Student: The starting design is a 78-residue minibinder: SEAERRKAKFLFMLILAYYLGGFELAREIISRMLGPGEGLDLTDEDLEVLREFFPDPEARAFFRKDPEADRRRIRRLA
Its target is a TIGR03067 domain-containing protein from Gemmata: MFSAVLVASLFAPAADLNEAARKELKALEGDWVLVSTVISGTERDLPEDEQITVSVTGTKFTFGKFGDGEVTALDPSTSPKIVDFKMLRKPESGVTNEAIFKVEKDALTVVVYLGEGSRRPANFDAATEKESQTAKFVLKRVKK

The two are predicted to dock like this:
């Protein structure tokens, strides 16, 4: 029946991130606030009452009202650094979002292509064109 | 499938565009995706997803309980 498959599923390992990726992700742990975006050329500095908290714990993150997500791949050895993630809320349909990121002191910048097909942004200016279907997120670390 | 991945990415981008860029940015995204003679094959389920992710009063006013009315409204924005 499904017994062997179910047992294997229960003991399947977590996301397969190597040691370098886990160390990089550990450095990202904690609370961040989304402060500005560029979405297909439209730039916005978010007013304080519209800023969104993003919290990173292990491979999981929360993205305010957009729900929870999971980092499925991270490669800090490339330039720019690579991160893949998916949202865990329906209708996520298992779609992997291919992104690049950088951390500059207390700022985290993520750029992701959200259009048709599979494409990783080449640089952090990829979202500036109106037809890019690319989003740039700038987050600031929350200081306690 | 590719068609399902395309829809999932479209819906995610539309949700982000609305919450982060407001109704005007969301309308721009819709108009690009649903241009004359072109568009996504949006089902009743796809429209329910849009309503579920837009919980504020303005978003709920945009999406009603009538799927056909919602498709007409989305088409008019294109």
């Amino acid at each position: 029946m499904f017994s062997a498959v179910l047992v294997a599923s229960l003991f399947a390992p977590a996301a397969d991130l190597n040691e370098a990726a886990r160390k990089e992700l550990k450095a990202l742990e904690g609370d961040w606030v989304l402060v500005s975006t560029v979405i297909s050329g439209t730039e916005r500095d978010l007013p304080e009452d519209e800023q969104i908290t993003v919290s990173v714990t292990g491979t999981k993150f929360t993205f305010g009202k957009f729900g929870d997500g999971e980092v499925t791949a991270l490669d800090p050895s490339t330039s720019p650094k690579i991160v893949d993630f998916k949202m865990l809320r329906k209708p996520e349909s298992g779609v992997t979002n291919e992104a690049i990121f950088k951390v500059e002191k207390d700022a985290l910048t993520v750029v992701v292509y959200l259009g048709e097909g599979s494409r990783r942004p080449a640089n952090f200016d990829a979202a500036t064109e109106k037809e890019s279907q690319t989003a740039k997120f700038v987050l600031k670390r929350v200081k306690k | 499938s590719e068609a399902e991945r395309r829809k999932a990415k479209f819906l995610f981008m539309l949700i982000l565009a609305y919450y982060l860029g407001g109704f005007e940015l969301a309308r721009e995204i819709i108009s690009r995706m649903l241009g004359p003679g072109e568009g996504l094959d949006l089902t009743d389920e796809d429209l329910e997803v849009l309503r579920e992710f837009f919980p504020d009063p303005e978003a709920r006013a945009f999406f009603r309980k009538d799927p056909e009315a919602d498709r007409r409204r989305i088409r008019r924005l294109a």
How does the binder sit?

Tutor: All structures and binding outcomes here are computational estimates, not measurements. The binder's first helix makes most of the contacts. Its L16, Y19 and L20 lie along a largely hydrophobic patch including target L34, I39 and F66, while its R6 and K9 reach the target loop around E116. The second and third helices add flanking contacts.

Student: What does L16I/L25N/E52D do?

Tutor: Binder L16 rests against target F63, F66 and F137, binder L25 meets target I39 and T42, and binder E52 grazes target R89. Computed binding goes down, so the starting design stays. No reliable placement emerges, though reshaping one hydrophobic contact and making another polar may be responsible.

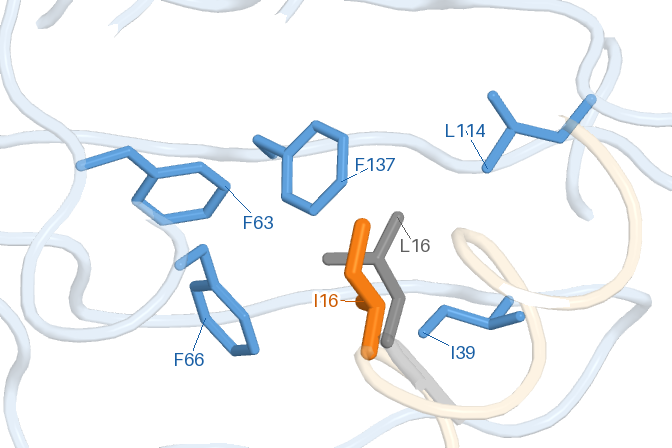
L16I is shown near target F63, F66 and F137, with the old side chain gray, the new one orange and target residues blue. Dashes in these pictures mark polar contacts in a single prediction; the description keeps to bonds found in a majority of the models.

Student: And L11D/M13N/E52A?

Tutor: Binder L11 touches target P91, binder M13 lies against target L114 and Q133, and binder E52 is peripheral. The variant is predicted to impair binding. Its position is uncertain, but polar groups plausibly suit the first two sites poorly.

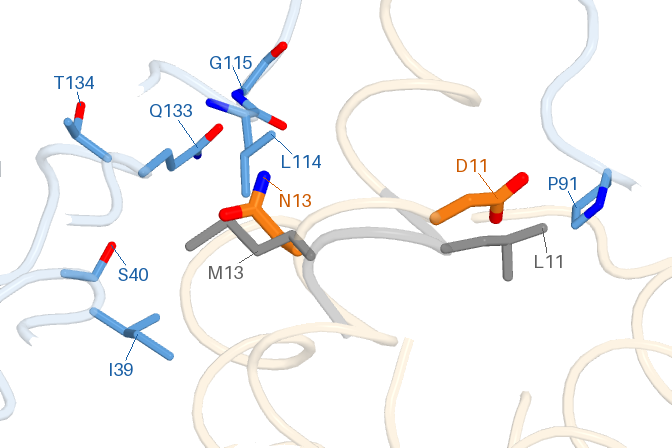
M13N and L11D are laid onto the earlier design's pose near target P91, L114 and Q133.

Student: What about K9E/F12W/E52D?

Tutor: Binder K9 hydrogen-bonds to the backbone of target Y113 and G117, while binder F12 and E52 sit by target M87 and R89, respectively. This variant is inferior by the score, with no dependable arrangement to inspect. Glutamate cannot donate hydrogen bonds as lysine does, which may contribute.

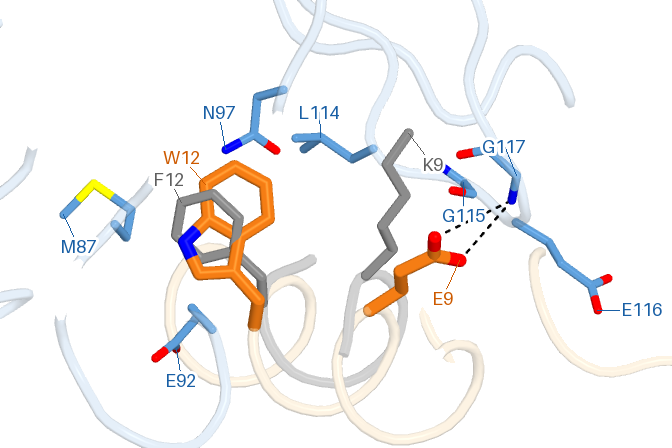
K9E and F12W appear with target M87, E116 and G117.

Student: What happens with L20F alone?

Tutor: Binder L20, late in the first helix, touches target L34, I39 and L46. Computed binding goes up sharply, making this the best design so far. The ring keeps those partners and adds target T37, I52 and F66, so it probably fills the hydrophobic patch more completely.

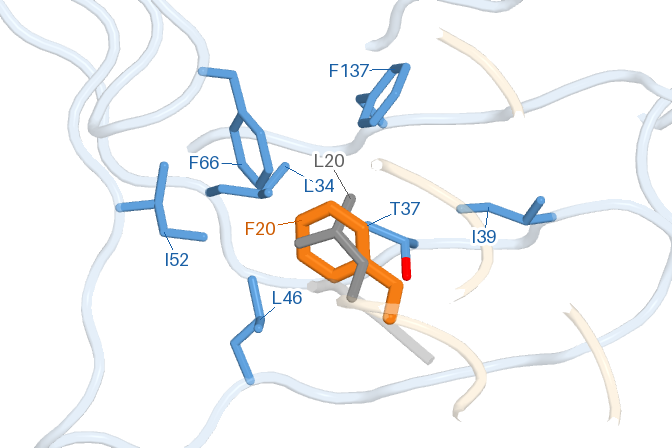
L20F is shown among target L34, T37, I39, L46, I52 and F66.

Student: On that background, how does F12Q/M13F/V49R fare?

Tutor: Binder F12 touches target M87, E92 and L114, binder M13 meets target I39, L114 and Q133, and binder V49, in the third helix, meets target P91. The modelled interface improves, and all three carry forward. The glutamine hydrogen-bonds to target N97, and the phenylalanine lies against target L114 and Q133. The arginine forms a salt bridge with target E92 and bonds to target F66's backbone, despite the like charge of target R89 nearby. These polar links may help, but no substitution is isolated.

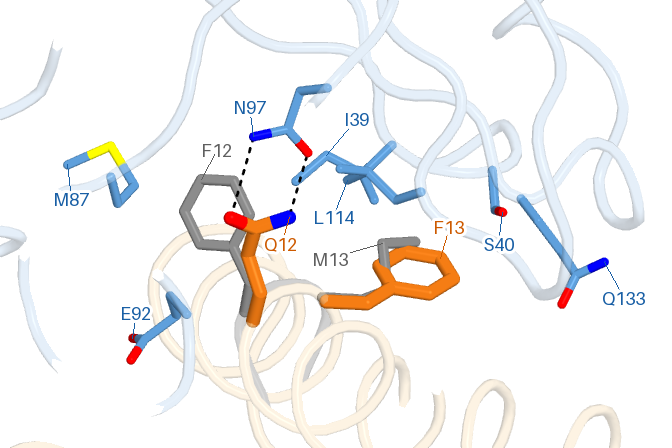
M13F and F12Q appear with target E92, N97, L114 and Q133.

Student: What about A8N/F13L/F53W?

Tutor: Binder A8 contacts target P91, binder F13 target L114 and Q133, and binder F53 target K65 and F66. The modelled interaction gets weaker. Each replacement keeps those partners, so the contacts do not explain the decline.

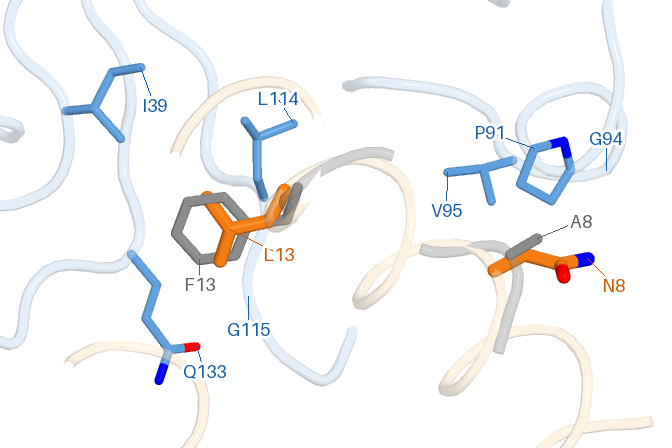
F13L and A8N are drawn near target P91, L114 and Q133.

Student: And K9N/A17E/L25N?

Tutor: Binder K9 touches target V95 and bonds to the backbone of target G115 and G117. Binder A17 grazes target I39, and binder L25 covers target I39 and T42. Computed binding goes down steeply. Binder N9 holds only target G115, binder N25 loses its packing, and the glutamate presses against target I39. A shorter reach to the loop and a charge on a hydrophobic surface could both be costly.

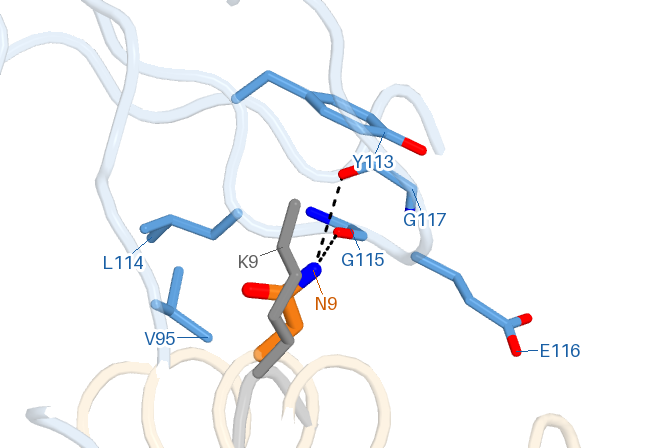
K9N is shown beside target V95, G115 and G117.

Student: What does A8G do by itself?

Tutor: Binder A8 leans on target P91. Computed binding is essentially unchanged, and alanine stays. Glycine only brushes the target, suggesting that the methyl group contributes little.

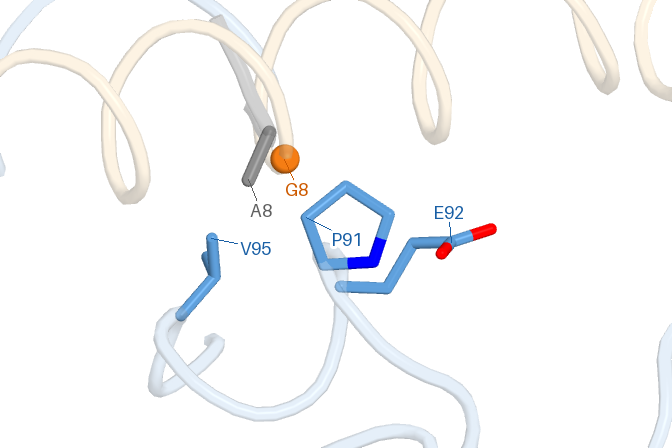
A8G appears with target P91, E92 and V95.

Student: How about K9H/F20L/R49Y?

Tutor: Binder K9 holds the target loop, binder F20 occupies the hydrophobic patch, and binder R49 pairs with target E92. The modelled interface deteriorates. Histidine loses the bond to target G117, leucine covers less of the patch, and tyrosine replaces the salt bridge with a hydrogen bond. Undoing L20F probably accounts for some of the loss.

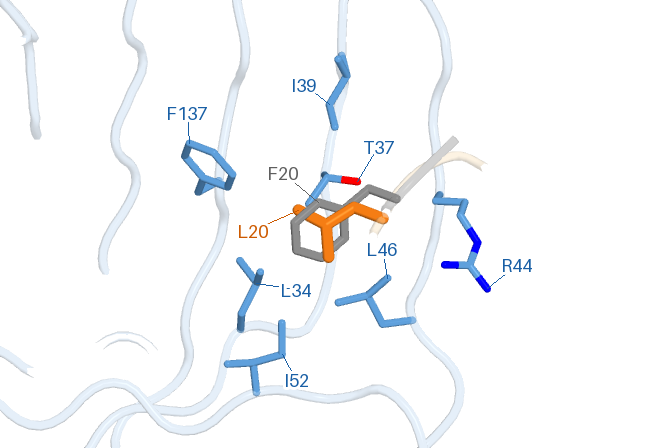
F20L is shown among target L34, I39, L46 and I52.

Student: And R6K?

Tutor: Binder R6 forms a salt bridge with target E116. The variant is about level by the score, so arginine remains. Lysine makes the same bridge, and either positive side chain seems adequate.

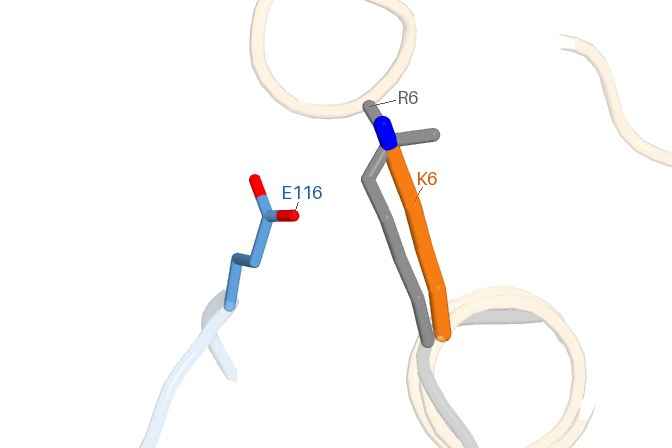
R6K is drawn beside target E116.

Student: What comes of Q12K/F13Y/R49H?

Tutor: Binder Q12 bonds to target N97, binder F13 touches target L114 and Q133, and binder R49 bridges to target E92. These substitutions are predicted to impair binding. Lysine keeps the bond to target N97 and tyrosine adds one to target S40, while histidine bonds to target R89 and E92 without a salt bridge. Losing that charge pair may outweigh the additions.

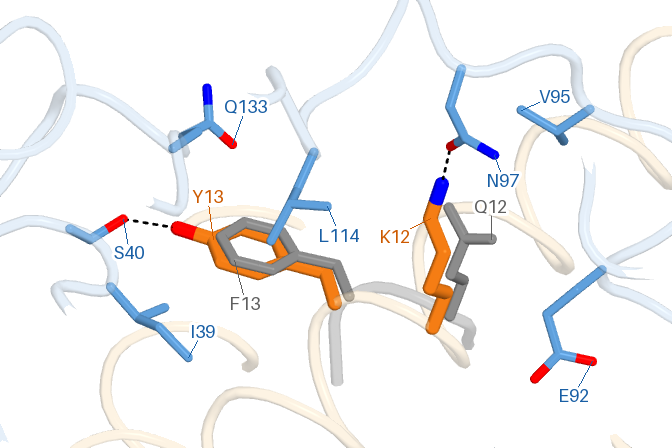
F13Y and Q12K appear with target S40, E92, N97 and L114.

Student: What about A8D/K9Y/L16I?

Tutor: Binder A8 meets target P91, binder K9 bonds to the loop backbone, and binder L16 now touches target F66 and L114. The modelled interaction weakens. Aspartate makes little contact, tyrosine lies on the loop without lysine's hydrogen bonds, and isoleucine loses target F66. Either of the latter two losses could matter.

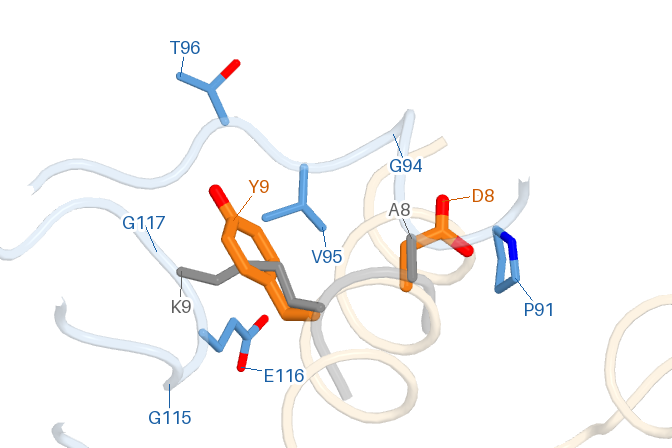
K9Y and A8D are shown near target P91, V95, E116 and G117.

Student: How does G21F/R32Q/R72Y fare?

Tutor: Binder G21 scarcely reaches target T42, binder R32 in the second helix contacts target K130 and E131, and binder R72 has no persistent partner. Computed binding goes up, and this becomes the best design so far. The phenylalanine spreads over target I39, T42, E43 and R44, the glutamine hydrogen-bonds to target Q133, and the tyrosine finds no lasting contact. The added ring surface is a plausible cause, though its share cannot be separated.

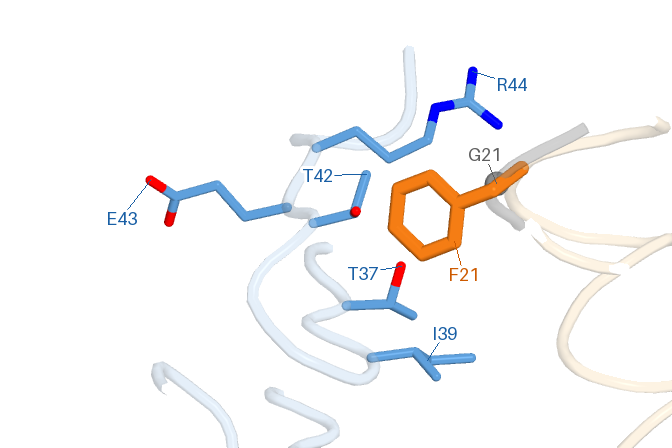
G21F appears with target I39, T42, E43 and R44.

Student: What does R6K do in this setting?

Tutor: Binder R6 still pairs with target E116. The modelled interaction holds about steady, and arginine is kept. Lysine preserves both the packing and the salt bridge, which likely explains the tie.

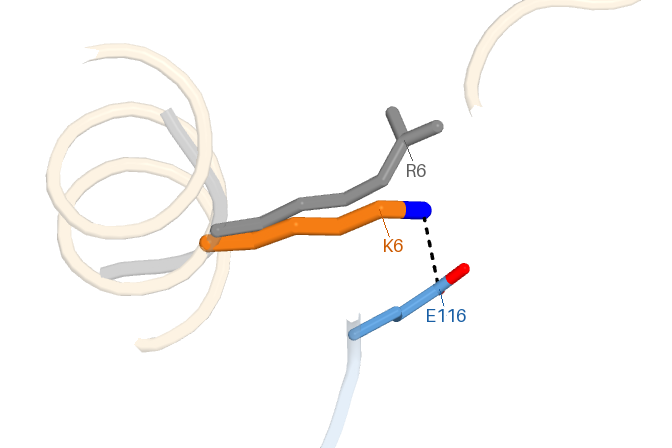
R6K is shown next to target E116.

Student: And K9R/L11I/L16E?

Tutor: Binder K9 bonds to target G115 and G117, binder L11 touches target P91, and binder L16 sits against target F66 and L114. The variant is far inferior by the score and cannot be placed reliably. Burying glutamate among hydrophobic residues is a likely penalty, although the other substitutions may contribute.

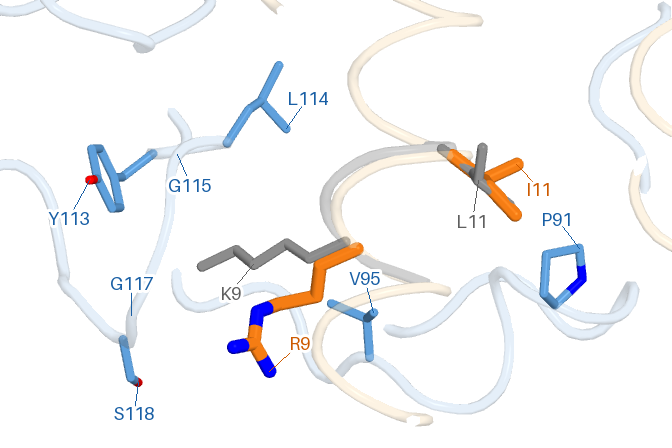
K9R and L11I are laid onto the earlier design's pose near target P91, V95, G115 and G117.

Student: What about E28R/S31A/R60Q?

Tutor: Binder E28 and S31, in the second helix, and binder R60, in the fourth, make no consistent target contact. Computed binding hardly moves, so none is kept. Only the new arginine reaches the target, at K130, apparently to little effect.

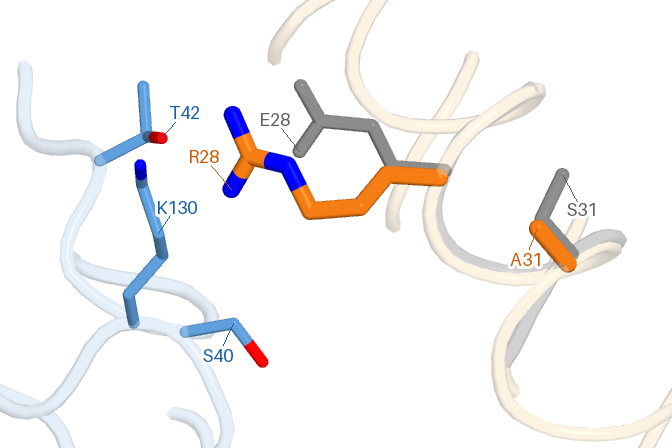
E28R and S31A appear with target S40, T42 and K130.

Student: Which design is best overall?

Tutor: It carries F12Q/M13F/L20F/G21F/R32Q/V49R/R72Y, with a confidently modelled interface and predicted binding far better than at the start. Its sequence is: SEAERRKAKFLQFLILAYYFFGFELAREIISQMLGPGEGLDLTDEDLERLREFFPDPEARAFFRKDPEADRYRIRRLA

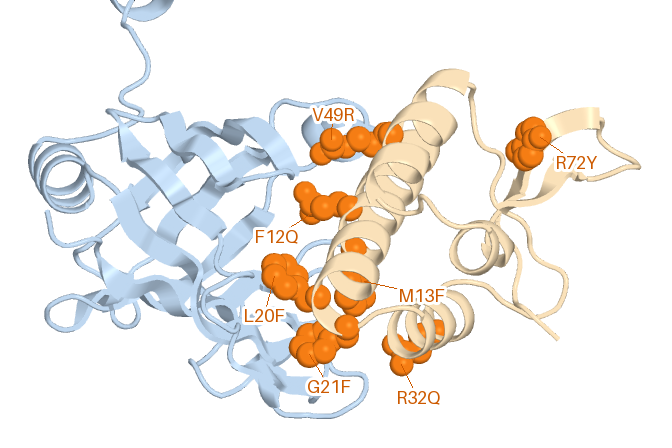
The whole final complex shows the target in pale blue and the binder in pale orange, with side chains that differ from the start as orange spheres.

Student: So what does this target want from a binder?

Tutor: The predictions favor a helix that presents large hydrophobic side chains to the patch around target L34, I39 and F66. Binder F20 has the clearest support, since it improves computed binding on its own. Binder F13, L16, F21 and L25 extend that surface, though their evidence comes from combined substitutions.

Around this core, the predictions favor binder K9 bonding to the target loop backbone, binder Q12 reaching target N97, binder R49 pairing with target E92, and arginine or lysine at binder position 6 facing target E116. They argue against polar or charged replacements at binder positions 11, 13, 16 and 25, and against shrinking binder F20. Every variant replacing binder K9, L16 or R49 also fares worse in the models, although always alongside other substitutions.